# Substitutions in a minibinder against a bacterial DUF4290 domain-containing protein

The site on this bacterial DUF4290 domain-containing protein poses a problem of mixed chemistry. Its helices present aliphatic and aromatic side chains alongside amides, carboxylates and arginines, so a binder must cover nonpolar surface while leaving polar groups either paired or in water.

Target sequence: MFIPVKKPKDFDCGYNLDLMIEALPRIQDLEERKTYAKRIVGLIKQSHINWVNMKGESQAAWDYFFKLADYNPEDYGIVSPYKTGEPDDAR

Starting 93-residue minibinder: SEERRRTIAAMAELQRLLAEGLKRGRPTADELRRMGEAMAELQRFLPNSENGRRAVADIERLEADQGNKTALGLLLINADMFIQETMAALRRQ

The starting design meets the target mainly through helix 4. Binder L74, L76, I77 and M81 lie against a surface that includes target M20, A23, L24, I27, Y36 and I40, while binder L22 and T70 form hydrogen bonds with target R26.

All structures and binding outcomes here are computed predictions, not measurements. Each round compares a variant with the parent, the best design up to that point. Substitutions always refer to the binder.

## 1. K69S/I77L

Of the parent and the K69S/I77L variant, the better predicted binder is by far the parent. In helix 4, I77 nestles among target M20, A23, L24, Y36 and I40, whereas K69 only grazes target R26 and Q28. The variant cannot be placed reliably on the target, so its contacts are unknown. Leucine branches farther from the backbone than isoleucine and may fit this hollow poorly, although K69S could contribute. Neither substitution is kept.

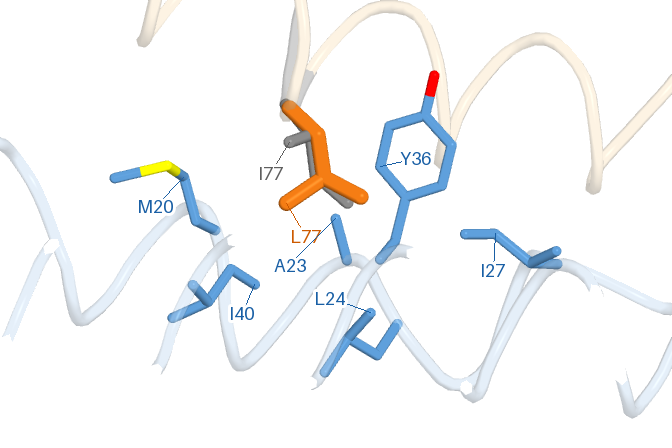
I77L laid onto the parent's pose, with the old side chain gray, the new one orange, and target M20, A23, L24, I27, Y36 and I40 blue. Throughout, dashed lines are the polar contacts of just the one model drawn; a bond that most other predictions lack is treated as absent in the text.

## 2. L22I/K69Q

For L22I/K69Q, binding is expected to be stronger than the parent's. In helix 1, I22 gives up leucine's packing against target I3 and L19 but retains the backbone hydrogen bond to target R26. Q69 replaces a glancing lysine contact with a hydrogen bond to that arginine. A neutral amide plausibly suits this cationic neighbor better, though the two effects are not separated. The variant becomes the parent.

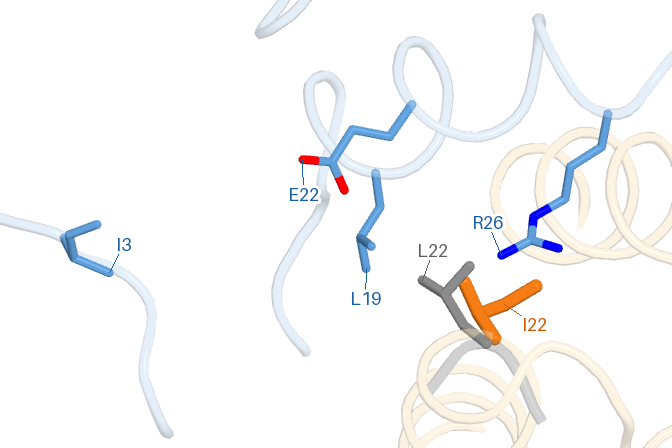
L22I beside target I3, L19, E22 and R26.

## 3. I22L/Q84M

In a word, the prediction for I22L/Q84M is better. The restored leucine rests against target E22 and R26 and keeps its backbone hydrogen bond. In helix 4, Q84 has no persistent partner, whereas M84 reaches target N16 and L43. Binder I83 and M87 also gain contact with target F11. Added packing at either end of the interface could explain the gain, and both substitutions carry forward.

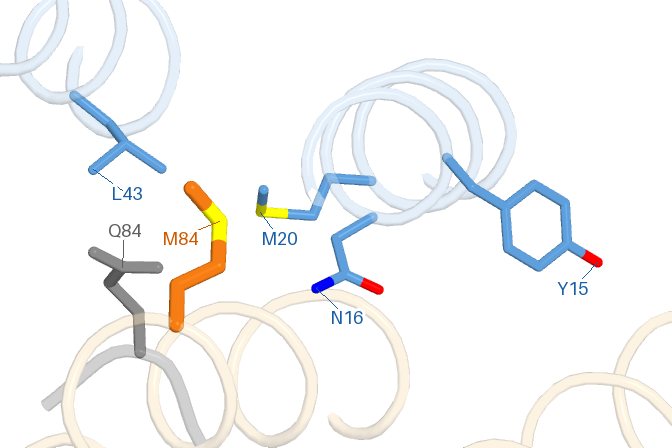
Q84M with target Y15, N16, M20 and L43.

## 4. L74S/M87E

According to the prediction, L74S/M87E makes the binder no better or worse at holding the target. L74 spans target I27, E32 and Y36, of which serine retains only Y36. Farther along helix 4, E87 loses methionine's contact with target F11 and merely brushes target D10. Neither large nonpolar side chain appears essential, and the parent stays.

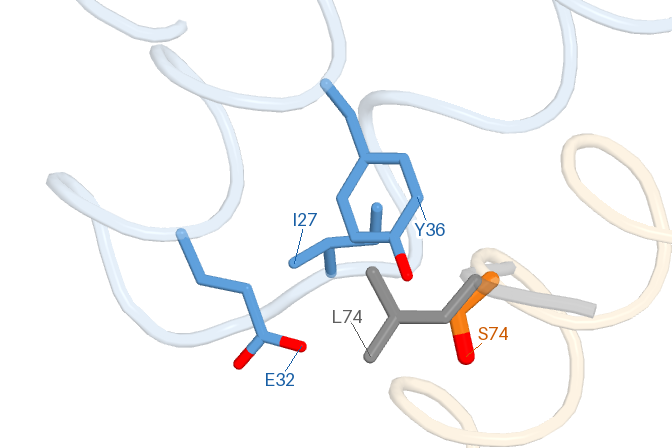
L74S facing target I27, E32 and Y36.

## 5. L76V/D80L

Between the parent and L76V/D80L, the better modelled binder is the variant. V76 preserves the contact with target A23. One helical turn away, L80 covers target N16 and M20, as aspartate does, and adds target L19. Binder A19 and L22 gain contacts with target L19 and A23, respectively, while binder I83 leaves target F11. Removing a carboxylate from partly nonpolar surroundings may lower the cost of shedding water, but neither substitution is tested alone. Both are adopted.

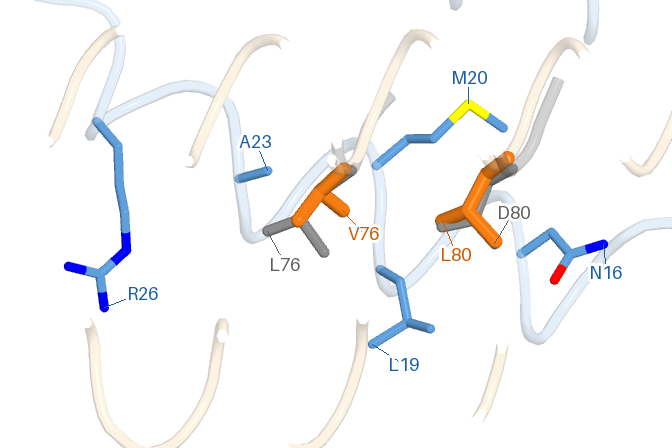
D80L and L76V against target N16, L19, M20, A23 and R26.

## 6. I77V/M87R

Binding of I77V/M87R is expected to be on par with the parent's. V77 holds target M20, Y36 and I40 but no longer reaches A23 or L24. M87 has no lasting contact in this parent, while R87 lies against target D12. Valine shares isoleucine's β-branching, so the contrast with round 1 suggests that shape matters at position 77. The parent is retained.

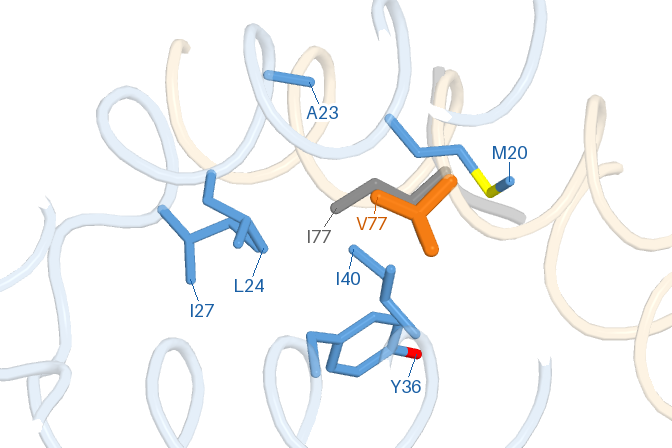
I77V among target M20, A23, L24, I27, Y36 and I40.

## 7. R54E/M84E

The computed effect of R54E/M84E is, in a word, neutral. In helix 3, R54 places a positive charge near target R39, and E54 turns that pairing into a salt bridge. E84 exchanges methionine's contact, which in this parent is target C13, for a hydrogen bond to target N16. Binder M81 loses target L43. Desolvation and lost packing may offset the new polar interactions. Neither substitution advances.

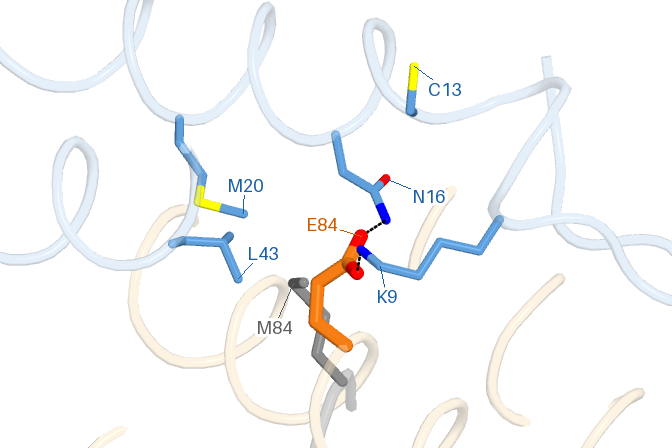
M84E with target K9, C13, N16, M20 and L43.

## 8. Q15N/G73V

Q15N/G73V is predicted to make the binder far worse at holding the target. In helix 1, the shorter N15 keeps the hydrogen bond to target N16 but loses packing against target Y15. In helix 4, G73 skims target A23, R26 and I27, and valine presses directly against them.

Meanwhile, binder T70 loses its backbone hydrogen bond with target R26 and its contact with target I27, and binder L22 leaves target E22. Valine probably wedges apart a close approach that glycine permits, although Q15N may share responsibility. The parent stands.

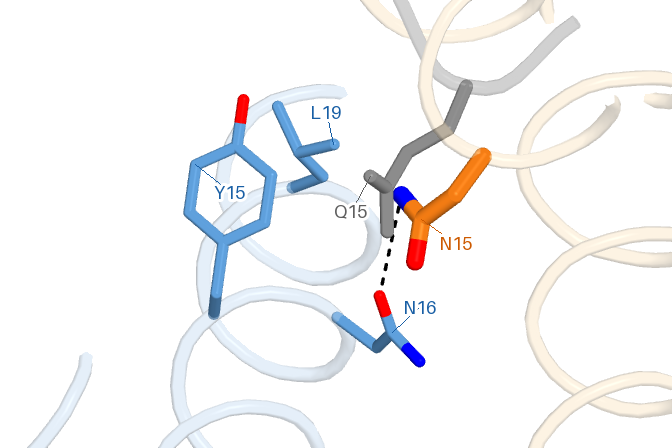
Q15N near target Y15, N16 and L19.

## 9. L74K/V76T

Of the parent and L74K/V76T, neither is predicted to be the better binder. K74 maintains packing with target I27 and Y36 and forms a salt bridge with target E32, as suits a hydrocarbon chain ending in a charge. T76, similar in shape to valine, still meets target A23. Both positions seem to accept some polarity. The parent is unchanged.

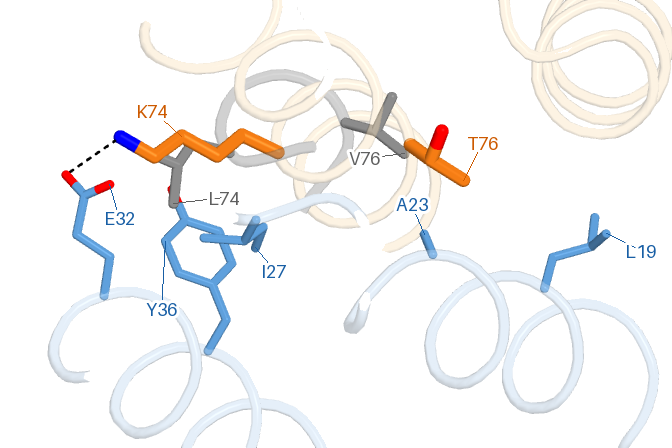
L74K and V76T with target L19, A23, I27, E32 and Y36.

## 10. T70E/M84Q

For T70E/M84Q, we expect binding comparable to the parent's. Early in helix 4, T70 hydrogen-bonds to the backbone of target R26 and Q28 and touches I27. E70 loses those bonds, lying against target I27 and Q28 with its charge near target E32. Q84 replaces packing on target C13 with faint contacts in the same area. The contacts do not explain why these losses cost so little. Neither substitution is kept.

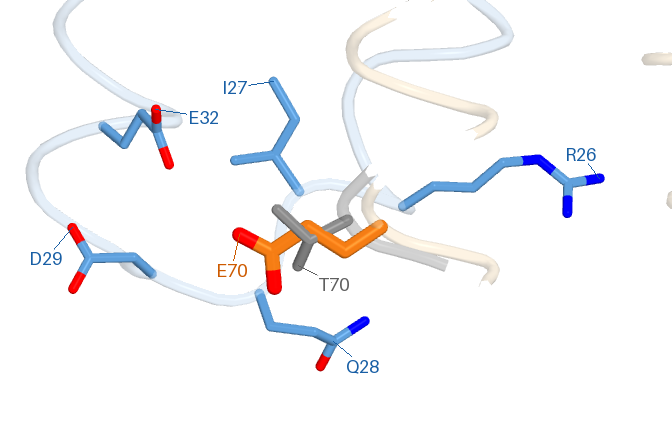
T70E beside target R26, I27, Q28, D29 and E32.

## 11. D65N/M84E

One word sums up the prediction for D65N/M84E: neutral. Binder position 65 lies in a loop and has no stable target contact as either residue. E84 again trades target C13 for a hydrogen bond to N16, as binder M81 loses target L43 and binder V76 gains target L19. Together with round 7, this suggests that glutamate and methionine serve about equally at position 84. The parent remains.

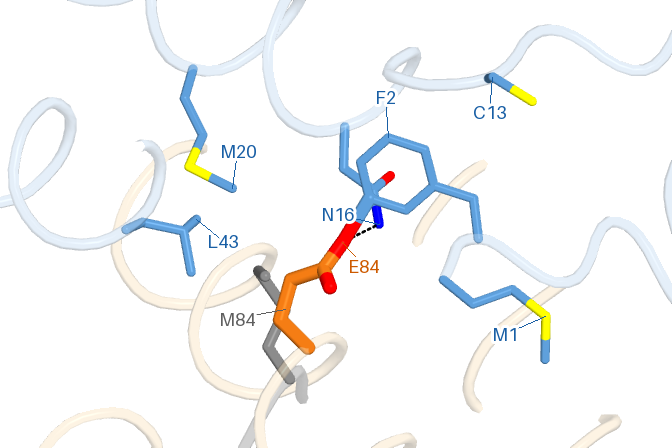
M84E with target M1, F2, C13, N16, M20 and L43.

## 12. G25R/L74K

As modelled, G25R/L74K leaves the binder's hold on the target about the same. Loop residue G25 lies just within reach of target R26, so R25 brings like charges together. K74 again pairs with target E32 while touching I27 and Y36. Target R26 loses its hydrogen bond to the binder's L22 backbone and its packing with binder L72. These losses appear tolerable, but the variant is not adopted.

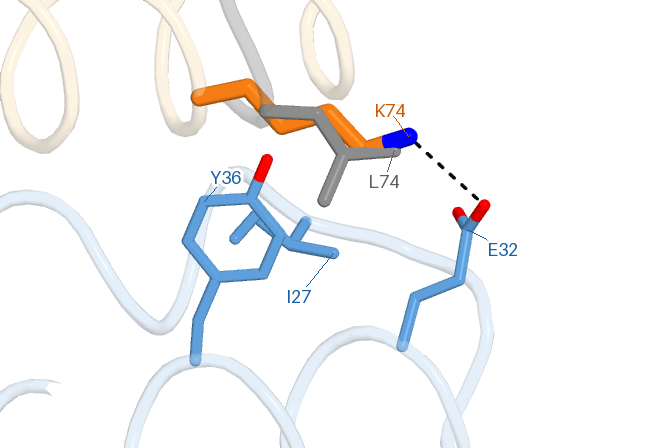
L74K facing target I27, E32 and Y36.

## 13. L74S/N78D

Between the parent and L74S/N78D, the prediction favors neither. S74 again contacts only target Y36. In helix 4, D78 preserves asparagine's hydrogen bond and packing with that tyrosine and adds a salt bridge to target R39. Binder R54 also settles against R39, while binder I77 loses target A23. The new charge pair may gain little over interactions with water. The parent is retained.

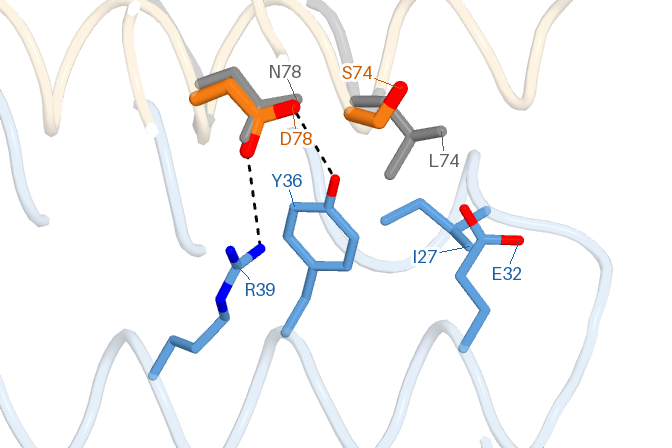
L74S and N78D with target I27, E32, Y36 and R39.

## 14. T70S/L74S

The T70S/L74S variant is expected to bind about as well as the parent. S70 keeps threonine's hydrogen bonds to the backbone of target R26 and Q28 but, lacking the methyl group, loses I27. S74 retains only target Y36, and binder I77 loses target A23. Packing on target I27 from positions 70 and 74 thus appears dispensable. Neither substitution carries forward.

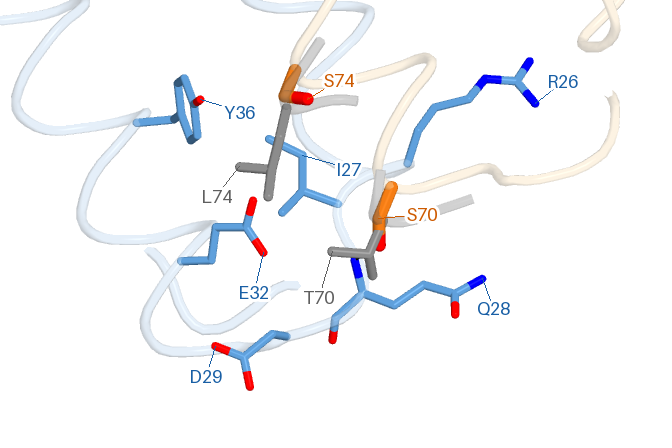
T70S and L74S beside target R26, I27, Q28, D29, E32 and Y36.

## 15. L80N/M84I

For L80N/M84I, the one-word prediction is neutral. N80 loses target L19 but stays against N16 and M20, adding a hydrogen bond to N16. I84 contacts target N16 and L43 in place of C13. Binder V76 gains target L19, while binder L22, N78 and M81 lose packing with target R26, Y36 and L43, respectively. The tolerance of asparagine suggests that lack of charge matters more than hydrophobicity at position 80, although M84I could be compensating. The parent stays.

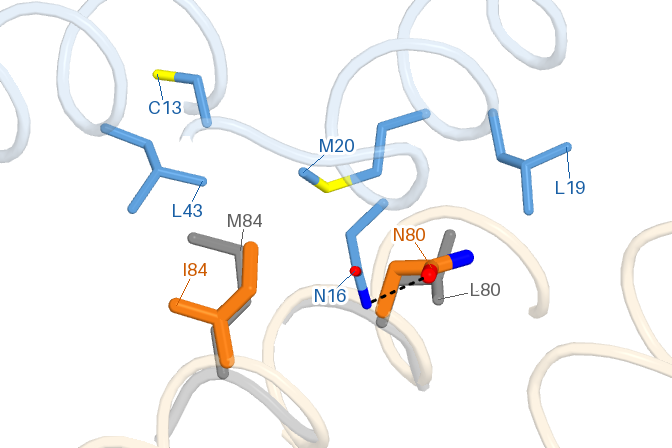
M84I and L80N with target C13, N16, L19, M20 and L43.

## 16. L22S/R54K

According to the prediction, L22S/R54K neither tightens nor loosens the binder's hold. S22 sheds leucine's packing against target E22, A23 and R26 but retains the backbone hydrogen bond to R26, which needs no particular side chain. K54 leaves a positive charge near target R39. Binder T70 gains a hydrogen bond to the target R26 backbone and binder V76 reaches target L19, perhaps compensating. The parent is kept.

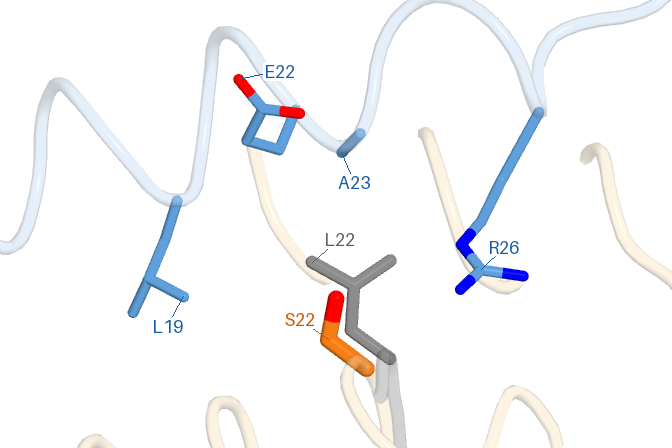
L22S near target L19, E22, A23 and R26.

## 17. L22Q/M87Q

Of the parent and L22Q/M87Q, neither is computed to bind better. Q22 keeps packing with target E22 and A23 and the backbone bond to R26, and adds hydrogen bonds to target R26 and to the backbone of target L19 and A23. Q87, replacing a disengaged methionine, only grazes target N16. Binder T70 and V76 gain the same contacts as in round 16. The added hydrogen bonds may simply replace bonds to water, and the parent stands.

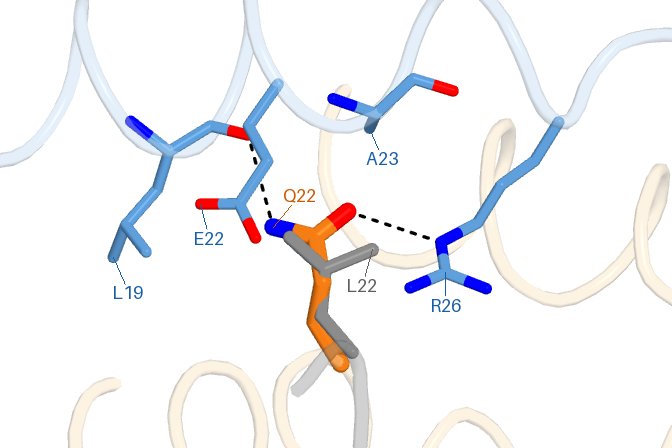
L22Q near target L19, E22, A23 and R26.

## The best design and what the target favors

The highest-ranked design is the round 5 variant, which differs from the start by K69Q/L76V/D80L/Q84M. It is predicted to bind far better than the starting design, and its interface is modelled with confidence.

Final sequence: SEERRRTIAAMAELQRLLAEGLKRGRPTADELRRMGEAMAELQRFLPNSENGRRAVADIERLEADQGNQTALGLLVINALMFIMETMAALRRQ

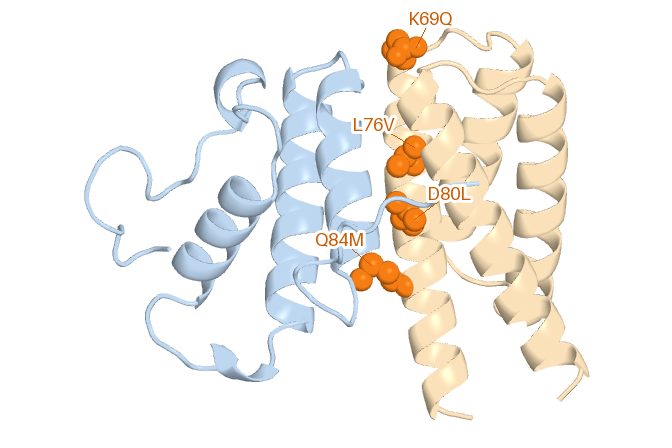
The final complex, with the target pale blue, the binder pale orange, and side chains that differ from the start as orange spheres.

The predictions favor a nonpolar center on binder helix 4, with I77 and M81 covering the surface around target M20 and I40. Position 77 appears to suit a β-branched residue, isoleucine or valine. Beside it, the better designs have valine or threonine at 76 and an uncharged leucine or asparagine at 80. Hydrogen bonds surround this center: binder Q69 and the backbone at 22 and 70 engage target R26, binder Q15 engages target N16, and asparagine or aspartate at 78 engages target Y36.

Binder positions 22, 54, 70, 74, 84 and 87 accept varied side chains, and variants that add salt bridges to target E32 or R39 bring no predicted gain. The clearest features to avoid are leucine at 77 and bulk in place of G73, with the caveat that their partner substitutions, K69S and Q15N, remain possible contributors. More tentatively, the predictions favor neutral residues over lysine at 69 and aspartate at 80.